Client: The target is a DUF3088 domain-containing protein: MTDRLFLLNPDWFDAEGGPWYCPAGAVVEGVLAFYPALRDQLAITYLDHPRPRPPVIELVGEDHQSCPILILDGDFDWPEAQTSEATGARFLQDGAIIPYLAARYGIGLPHP

The starting design is an 83-residue minibinder: SREENRRIFNIFAEELEGDENTASSFATAFHRIRYEGDREYIARRIVDRFAAAVGIDEDDVELREKYLAIARRALERIDRLLA

This is the structural model for those sequences.
């Protein structure tokens, strides 16, 4: 029963050039850097930026491939989580991940 | 340089017949491994990384050889660009 976090490897290249990193992903990485014990409580998988992202698709369907994504596994009630219509999985993306991590794992809060 | 990276991307995209998503995979792999070996090594590593990422079967020799030919052509052009 482990929440699963997908993050993007930095330094990808596309038609706009590069290298790029994901700004929303960088915020989550910063939280992991501040609270490194959190890495032991999450199942973290790093993916390359280009689509498709099969490990994400398998869990939440192709319409929700945007990362960072946290796929919830357990009984912690979080009403703001999205539900995949394709799979029924509960998940959070981007900035929505941060309040959940604070509430679920008792780490610090972003300053208002 | 950012402009050089655009030109490298465009070479991959052209050889991939406008498939920019695959071109991004090839270009990203190229930049990570470009100093690890010769052109043939780099071509094989690009294809192996791409195939693993998208789930191309290890036994699909024909599809893997198609992408390998693309990578070889692109890398020849990139070598001329960077010369």
């Amino acid at each position: 029963m482990t929440d699963r976090l997908f993050l993007l490897n930095p330094d990808w290249f596309d038609a706009e050039g590069g290298p790029w990193y994901c700004p929303a992903g960088a915020v989550v990485e910063g939280v992991l850097a501040f609270y490194p014990a959190l890495r032991d409580q999450l199942a973290i998988t790093y993916l390359d930026h280009p689509r498709p992202r099969p490990p994400v698709i398998e869990l939440v369907g192709e319409d929700h491939q945007s990362c960072p994504i946290l796929i919830l596994d357990g009984d912690f009630d979080w009403p703001e989580a999205q539900t995949s219509e394709a799979t029924g999985a509960r998940f959070l993306q981007d900035g929505a991940i941060i309040p959940y991590l604070a509430a679920r794992y008792g780490i610090g809060l972003p300053h208002p | 340089s950012r402009e050089e990276n655009r030109r490298i991307f465009n070479i991959f995209a052209e050889e991939l017949e406008g498939d920019e998503n695959t071109a991004s995979s090839f270009a990203t792999a190229f930049h990570r491994i470009r100093y690890e070996g010769d052109r043939e090594y780099i071509a094989r590593r690009i294809v192996d990384r791409f195939a693993a990422a998208v789930g191309i079967d290890e036994d699909d020799v024909e599809l893997r050889e198609k992408y390998l030919a693309i990578a070889r052509r692109a890398l020849e052009r990139i070598d001329r660009l960077l010369a």

Where do they meet?

Consultant: Mostly on two target loop stretches, Asp11 to Trp20 and Asp48 to Pro52. The binder's first helix lies against the former, its third against the latter, and its second spans both. All structures and binding outcomes here are computed, not measured.

Client: On the binder's second helix, Thr28 packs on target Trp12 and hydrogen-bonds to the Phe13 backbone. Binder Arg32 bonds to the target's Pro10 backbone and forms a salt bridge with Asp48. Does T28F+R32Y weaken or strengthen binding?

Consultant: It greatly weakens predicted binding. Phe28 rests against target Asp11, Trp12 and Asp48, while Tyr32 finds no lasting partner. Extra packing apparently cannot replace the three polar links, though the mutations can't be judged separately.

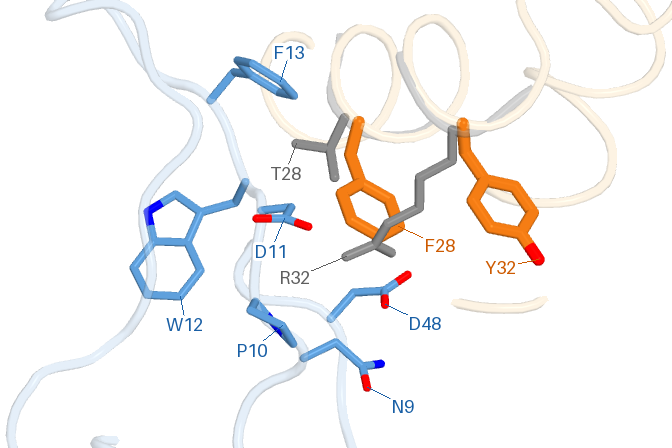
T28F+R32Y near target Pro10, Trp12, Phe13 and Asp48, with old side chains gray, new ones orange and target residues blue. The close-ups each come from a single predicted structure, whose polar contacts are dashed; the text counts only contacts that most of the models share.

Client: Binder Asn5 touches target Phe13 and Gly17 and bonds to the Gly18 backbone. Binder Asn21 touches target Pro50 and Arg51, bonding to the latter's backbone. How would you classify N5K+N21V?

Consultant: As affinity-reducing, in the prediction. Lys5 keeps its packing and Val21 still meets target Arg51, but both hydrogen bonds disappear. Short polar side chains probably suit these exposed backbone groups better.

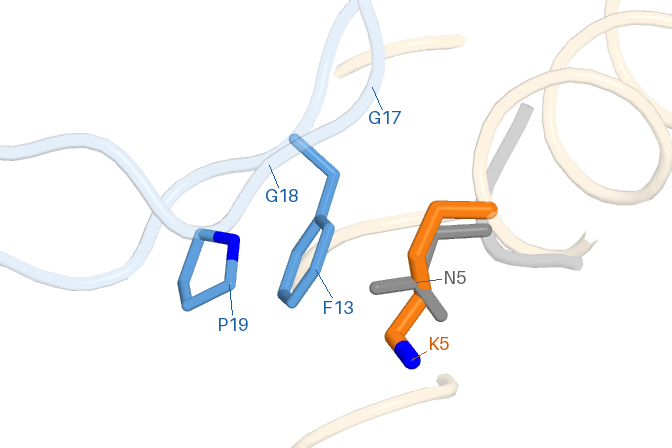
N5K beside target Phe13, Gly17 and Gly18.

Client: What's the outcome of T28W alone, replacing the threonine against target Trp12 and Phe13?

Consultant: A large predicted reduction. Trp28 bonds to the target's Pro10 backbone instead, and binder Arg32 loses its links to both Pro10 and Asp48. The bulky ring seems to displace its neighbor.

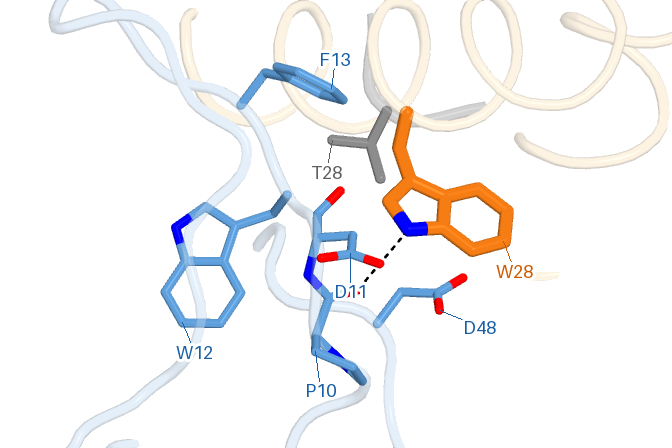
T28W among target Pro10, Trp12, Phe13 and Asp48.

Client: Binder Ser25, on the second helix, touches target Pro50. With S25Y, would binding suffer?

Consultant: No, it is predicted to improve, making this the best design so far. Tyr25 packs on target Asp48 and Pro50 and hydrogen-bonds to the backbones of Pro50 and Pro52. Aromatic rings sit well against proline, and the hydroxyl likely reaches backbone that serine cannot.

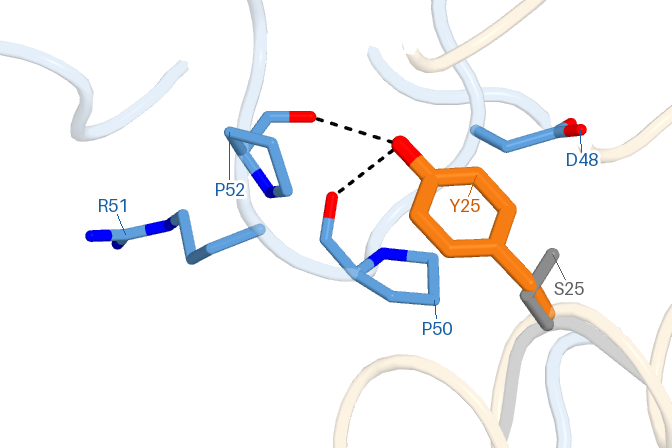
S25Y beside target Asp48, Pro50 and Pro52.

Client: Binder Arg2 now lies against target Trp20, and binder Thr28 still meets Trp12 and Phe13. Is R2S+T28M stronger or weaker than the best design so far?

Consultant: Weaker, as modelled. Ser2 only grazes target Glu16 to Gly18, and Met28 turns toward target Asp48 and Pro50. Binder Tyr25 loses both hydrogen bonds, perhaps because methionine intrudes on its space.

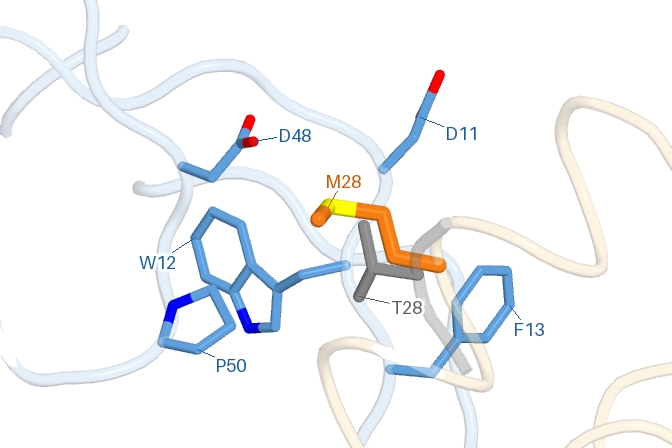
T28M with target Trp12, Phe13, Asp48 and Pro50.

Client: Binder Phe9, on the first helix, covers target Asp14 and Ala15, while binder Tyr25 holds the proline loop at Pro50. Does F9I+Y25M hurt?

Consultant: Yes, predicted binding falls sharply, and no reliable bound arrangement emerges. That leaves no contacts to interpret, though removing an aromatic ring from each side of the site plausibly costs too much.

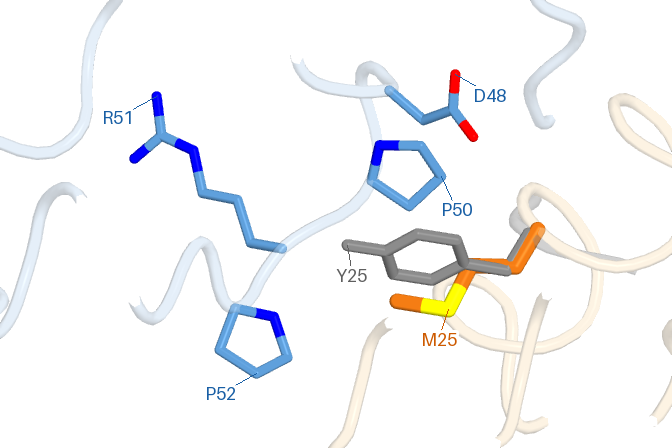
Y25M and target Asp48, Pro50 and Pro52.

Client: Does T28N, another polar residue for the threonine at target Trp12 and Phe13, weaken or strengthen binding?

Consultant: It weakens it considerably in the prediction. Asn28 keeps both contacts and adds target Pro50, while binder Asn21 loses its bond to target Arg51. The local contacts hardly explain so large a drop. Threonine's compact, branched shape may seat the helix better.

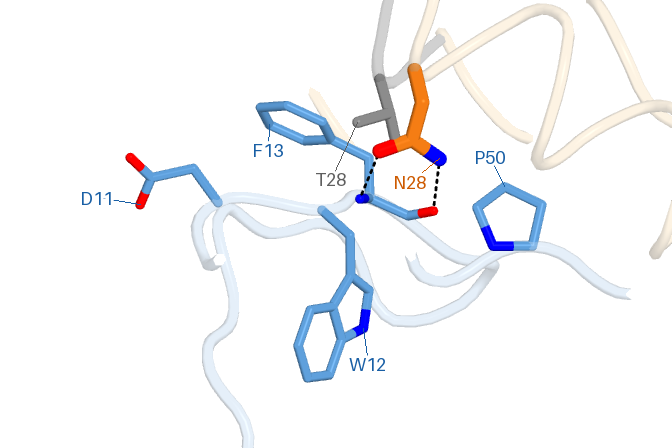
T28N near target Trp12, Phe13 and Pro50.

Client: Binder Tyr25 bonds to target Pro50 and Pro52, and binder Arg32 to Pro10 and Asp48. Classify Y25S+R32K.

Consultant: Affinity-reducing, computationally. Ser25 retains only its packing on target Pro50, and Lys32 just brushes Pro10, with no salt bridge. Undoing the earlier tyrosine gain could account for this, so lysine's share is unclear.

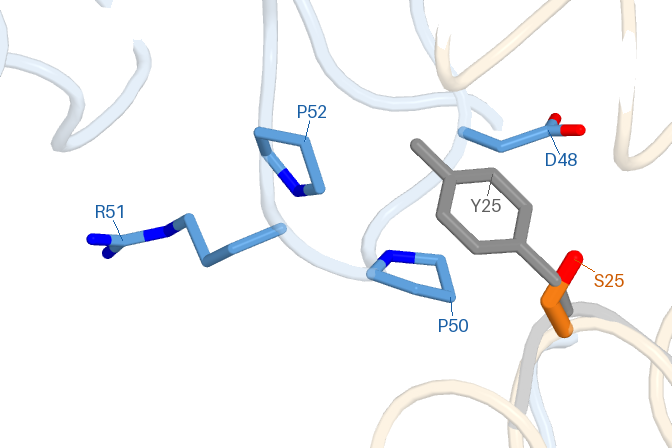
Y25S beside target Asp48, Pro50 and Pro52.

Client: Binder Arg2 rests on target Trp20, and binder His31 on target Phe13. What comes of R2M+H31Y?

Consultant: A steep reduction in predicted binding. Met2 contacts target Gly17, Gly18 and Trp20, and Tyr31 stays on Phe13, so the contacts offer little explanation. Arginine's charge or histidine's smaller ring could matter.

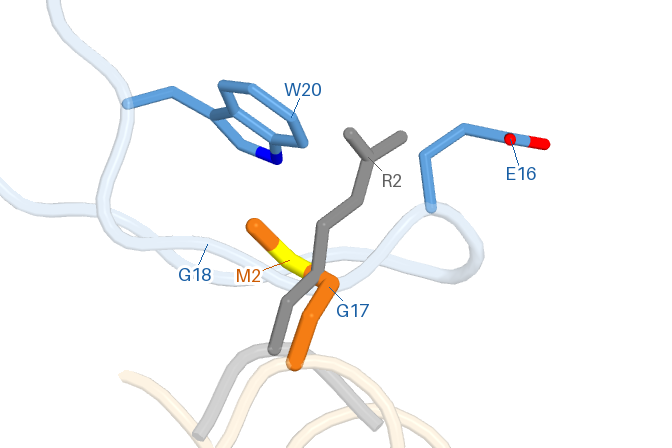
R2M near target Gly17, Gly18 and Trp20.

Client: Take binder Phe9, on target Asp14 and Ala15, and binder Tyr25, on the proline loop. Would binding suffer with F9V+Y25F?

Consultant: Yes, it is expected to suffer badly. Val9 touches target Phe13 and Asp14 but leaves Ala15. Phe25 keeps only target Pro50 and has no hydroxyl for the backbone bonds. That suggests a ring alone is insufficient, although valine may share the blame.

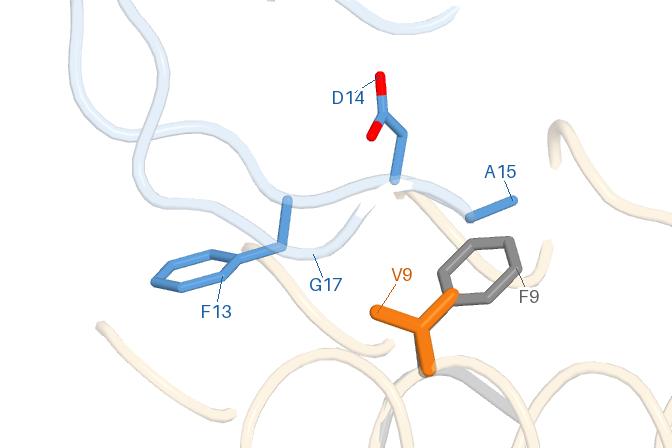
F9V beside target Phe13, Asp14 and Ala15.

Client: Binder Glu20 skims target Ala15. Binder Ser24 bonds to the target's Phe13 backbone and touches Pro50. Is E20K+S24L a stronger or weaker binder?

Consultant: Much weaker by prediction, with no dependable placement on the target. Ser24 sits between the two loops, where leucine may be too large and cannot make a side-chain hydrogen bond. The charge reversal might also contribute.

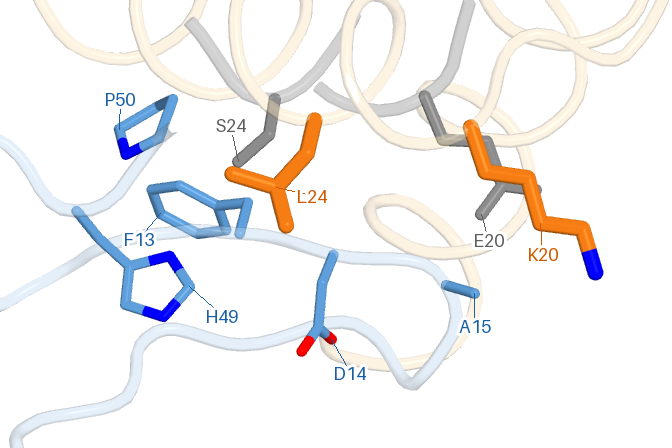
E20K+S24L with target Phe13, Ala15 and Pro50.

Client: Binder Glu4 has no steady target contact, and binder Asn21 packs on target Arg51 and bonds to its backbone. Does E4R+N21D hurt?

Consultant: No, it helps predicted binding, and both mutations join Tyr25 in the best design so far. Asp21 keeps the same contacts and Arg4 makes none, so the gain may be electrostatic. Aspartate complements target Arg51, and replacing glutamate with arginine could suit the acidic first loop. Neither can be credited alone.

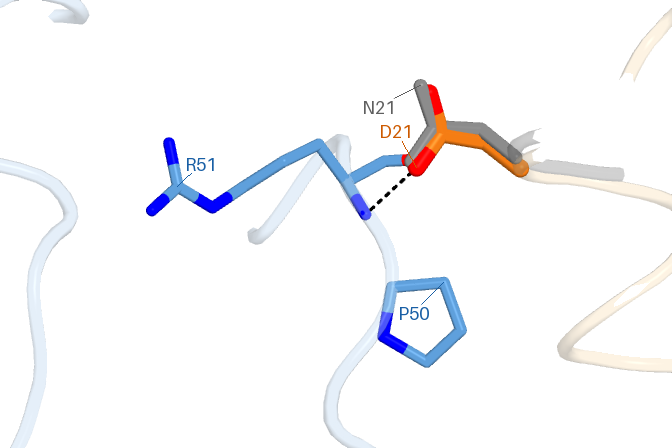
N21D beside target Pro50 and Arg51.

Client: Binder Ala53, on the third helix, only just reaches target Pro54. Does A53F weaken or strengthen binding?

Consultant: It weakens modelled binding substantially. Phe53 merely brushes target Pro50 and Pro52, while binder Tyr25 loses both hydrogen bonds and binder Arg49 its salt bridge to target Asp48. The new ring probably crowds the tyrosine.

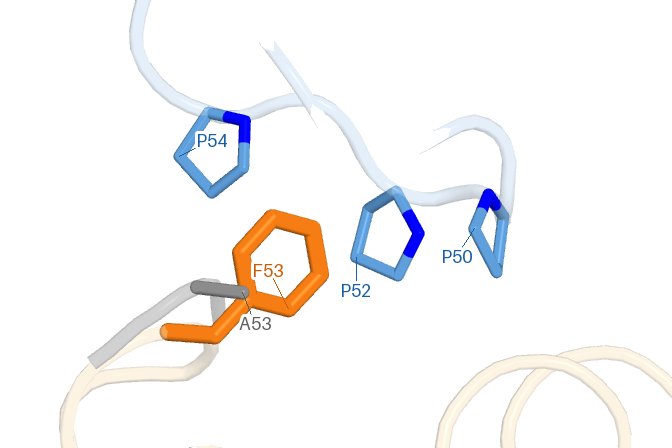
A53F near target Pro50, Pro52 and Pro54.

Client: Binder Thr28 still engages target Trp12 and Phe13, and binder Arg32 engages Pro10 and Asp48. How does T28N+R32K classify?

Consultant: As strongly affinity-reducing, by prediction. Asn28 keeps the bond to target Phe13 but leaves Trp12, and Lys32 keeps only the salt bridge. Binder Asp21 lets go of target Arg51, and binder Ser24 loses its Phe13 bond, suggesting the second helix shifts.

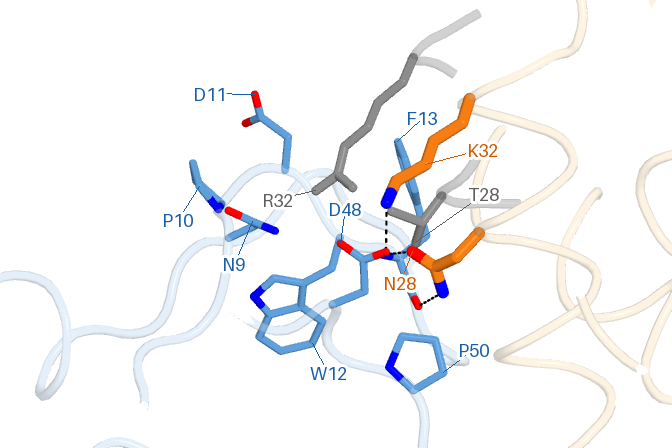
T28N+R32K with target Pro10, Trp12, Phe13 and Asp48.

Client: Binder Glu17 sits in a loop without a regular target partner. What's the outcome of E17G?

Consultant: No meaningful predicted shift, so it isn't kept. Gly17 makes no stable contact either, consistent with a position outside the interface. Binder Arg6 loses its bond to the target's Glu16 backbone at no evident cost.

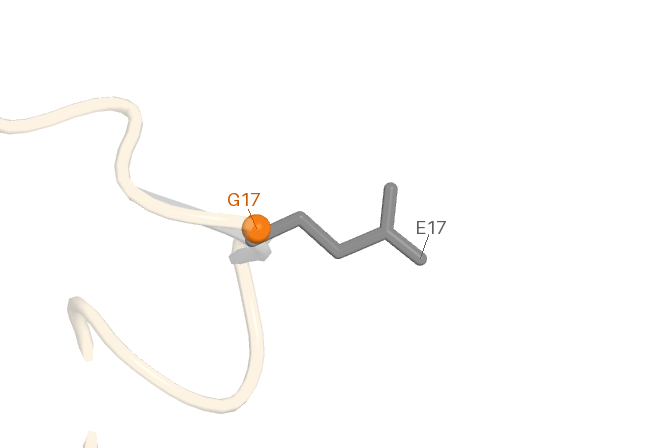
E17G, with no target residue close enough to be drawn.

Client: With Arg4 and Asp21 now in the binder, would binding suffer if T28N alone replaced the threonine at target Trp12 and Phe13?

Consultant: Yes, heavily again, the predictions say. Asn28 preserves those contacts and adds target Pro50, but binder Asp21 loses target Arg51 and binder Tyr25 loses Asp48. Every asparagine mutant here breaks the Arg51 bond, which points to a disturbance along the helix.

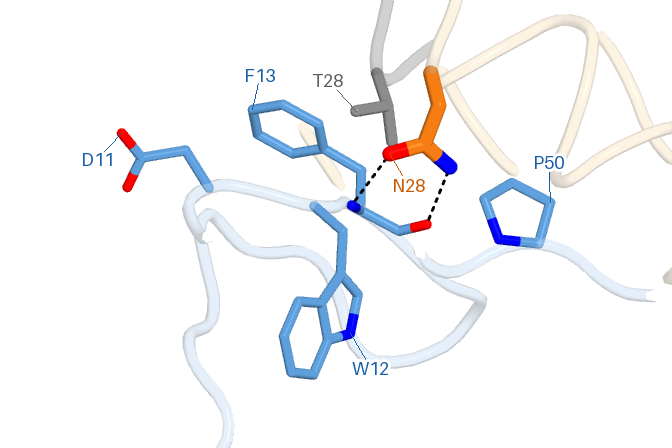
T28N beside target Trp12, Phe13 and Pro50.

Client: On the third helix, binder Arg49 forms a salt bridge with target Asp48, and binder Ala52 has no persistent contact. Is R49N+A52G stronger or weaker?

Consultant: Stronger, as computed, and both mutations enter the best design so far. Asn49 scarcely touches target Asp48, Gly52 stays clear, and binder Arg32 loses its bond to target Pro10. The contacts don't explain the gain, but the second salt bridge looks dispensable while Arg32 supplies one.

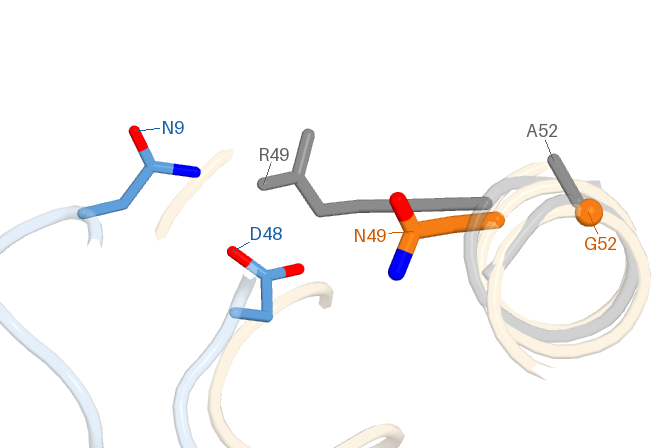
R49N+A52G near target Asn9 and Asp48.

Client: Binder Arg6, on the first helix, lies against target Glu16. Does R6N hurt?

Consultant: Yes, it lowers predicted binding. Asn6 only skims target Ala15, Glu16 and Gly17, and binder Asn5 loses its bond to the Gly18 backbone. Arginine's length and positive charge probably suit this acidic loop.

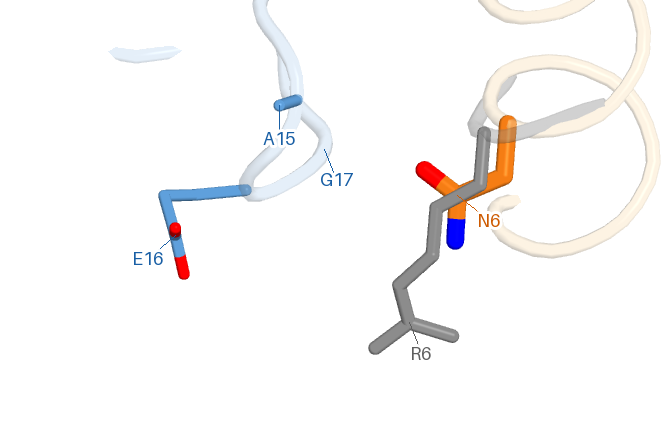
R6N near target Ala15, Glu16 and Gly17.

Client: Which design is best overall?

Consultant: The one carrying E4R+N21D+S25Y+R49N+A52G, predicted to bind far better than the start, with a confidently modelled interface: SRERNRRIFNIFAEELEGDEDTASYFATAFHRIRYEGDREYIARRIVDNFAGAVGIDEDDVELREKYLAIARRALERIDRLLA

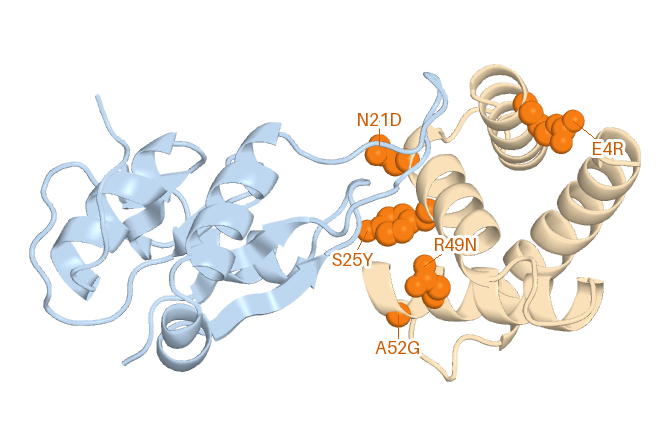
The final complex, with the target pale blue, the binder pale orange and side chains that differ from the start as orange spheres.

Client: So what does this target want from a binder?

Consultant: The predictions favor a second helix that hydrogen-bonds to the exposed backbone of both loops. The clearest preferences are binder Tyr25, with its ring on target Pro50 and bonds to Pro50 and Pro52, and compact Thr28 against target Trp12 and Phe13. Evidence from paired mutations also supports a short polar residue such as Asp21 at target Arg51, small Ser24 between the loops, His31 on target Phe13 and Arg32 at target Asp48.

On the first helix, they favor long, positive Arg6 at target Glu16 and, less certainly, Arg2 on target Trp20, Asn5 at the target's Gly18 backbone and aromatic Phe9 over target Asp14 and Ala15.

They argue against bulk at binder positions 28 and 53, even asparagine at 28, and trading backbone hydrogen bonds for hydrophobic packing. Added contacts tend not to help when they dislodge the neighbors that hold these loops.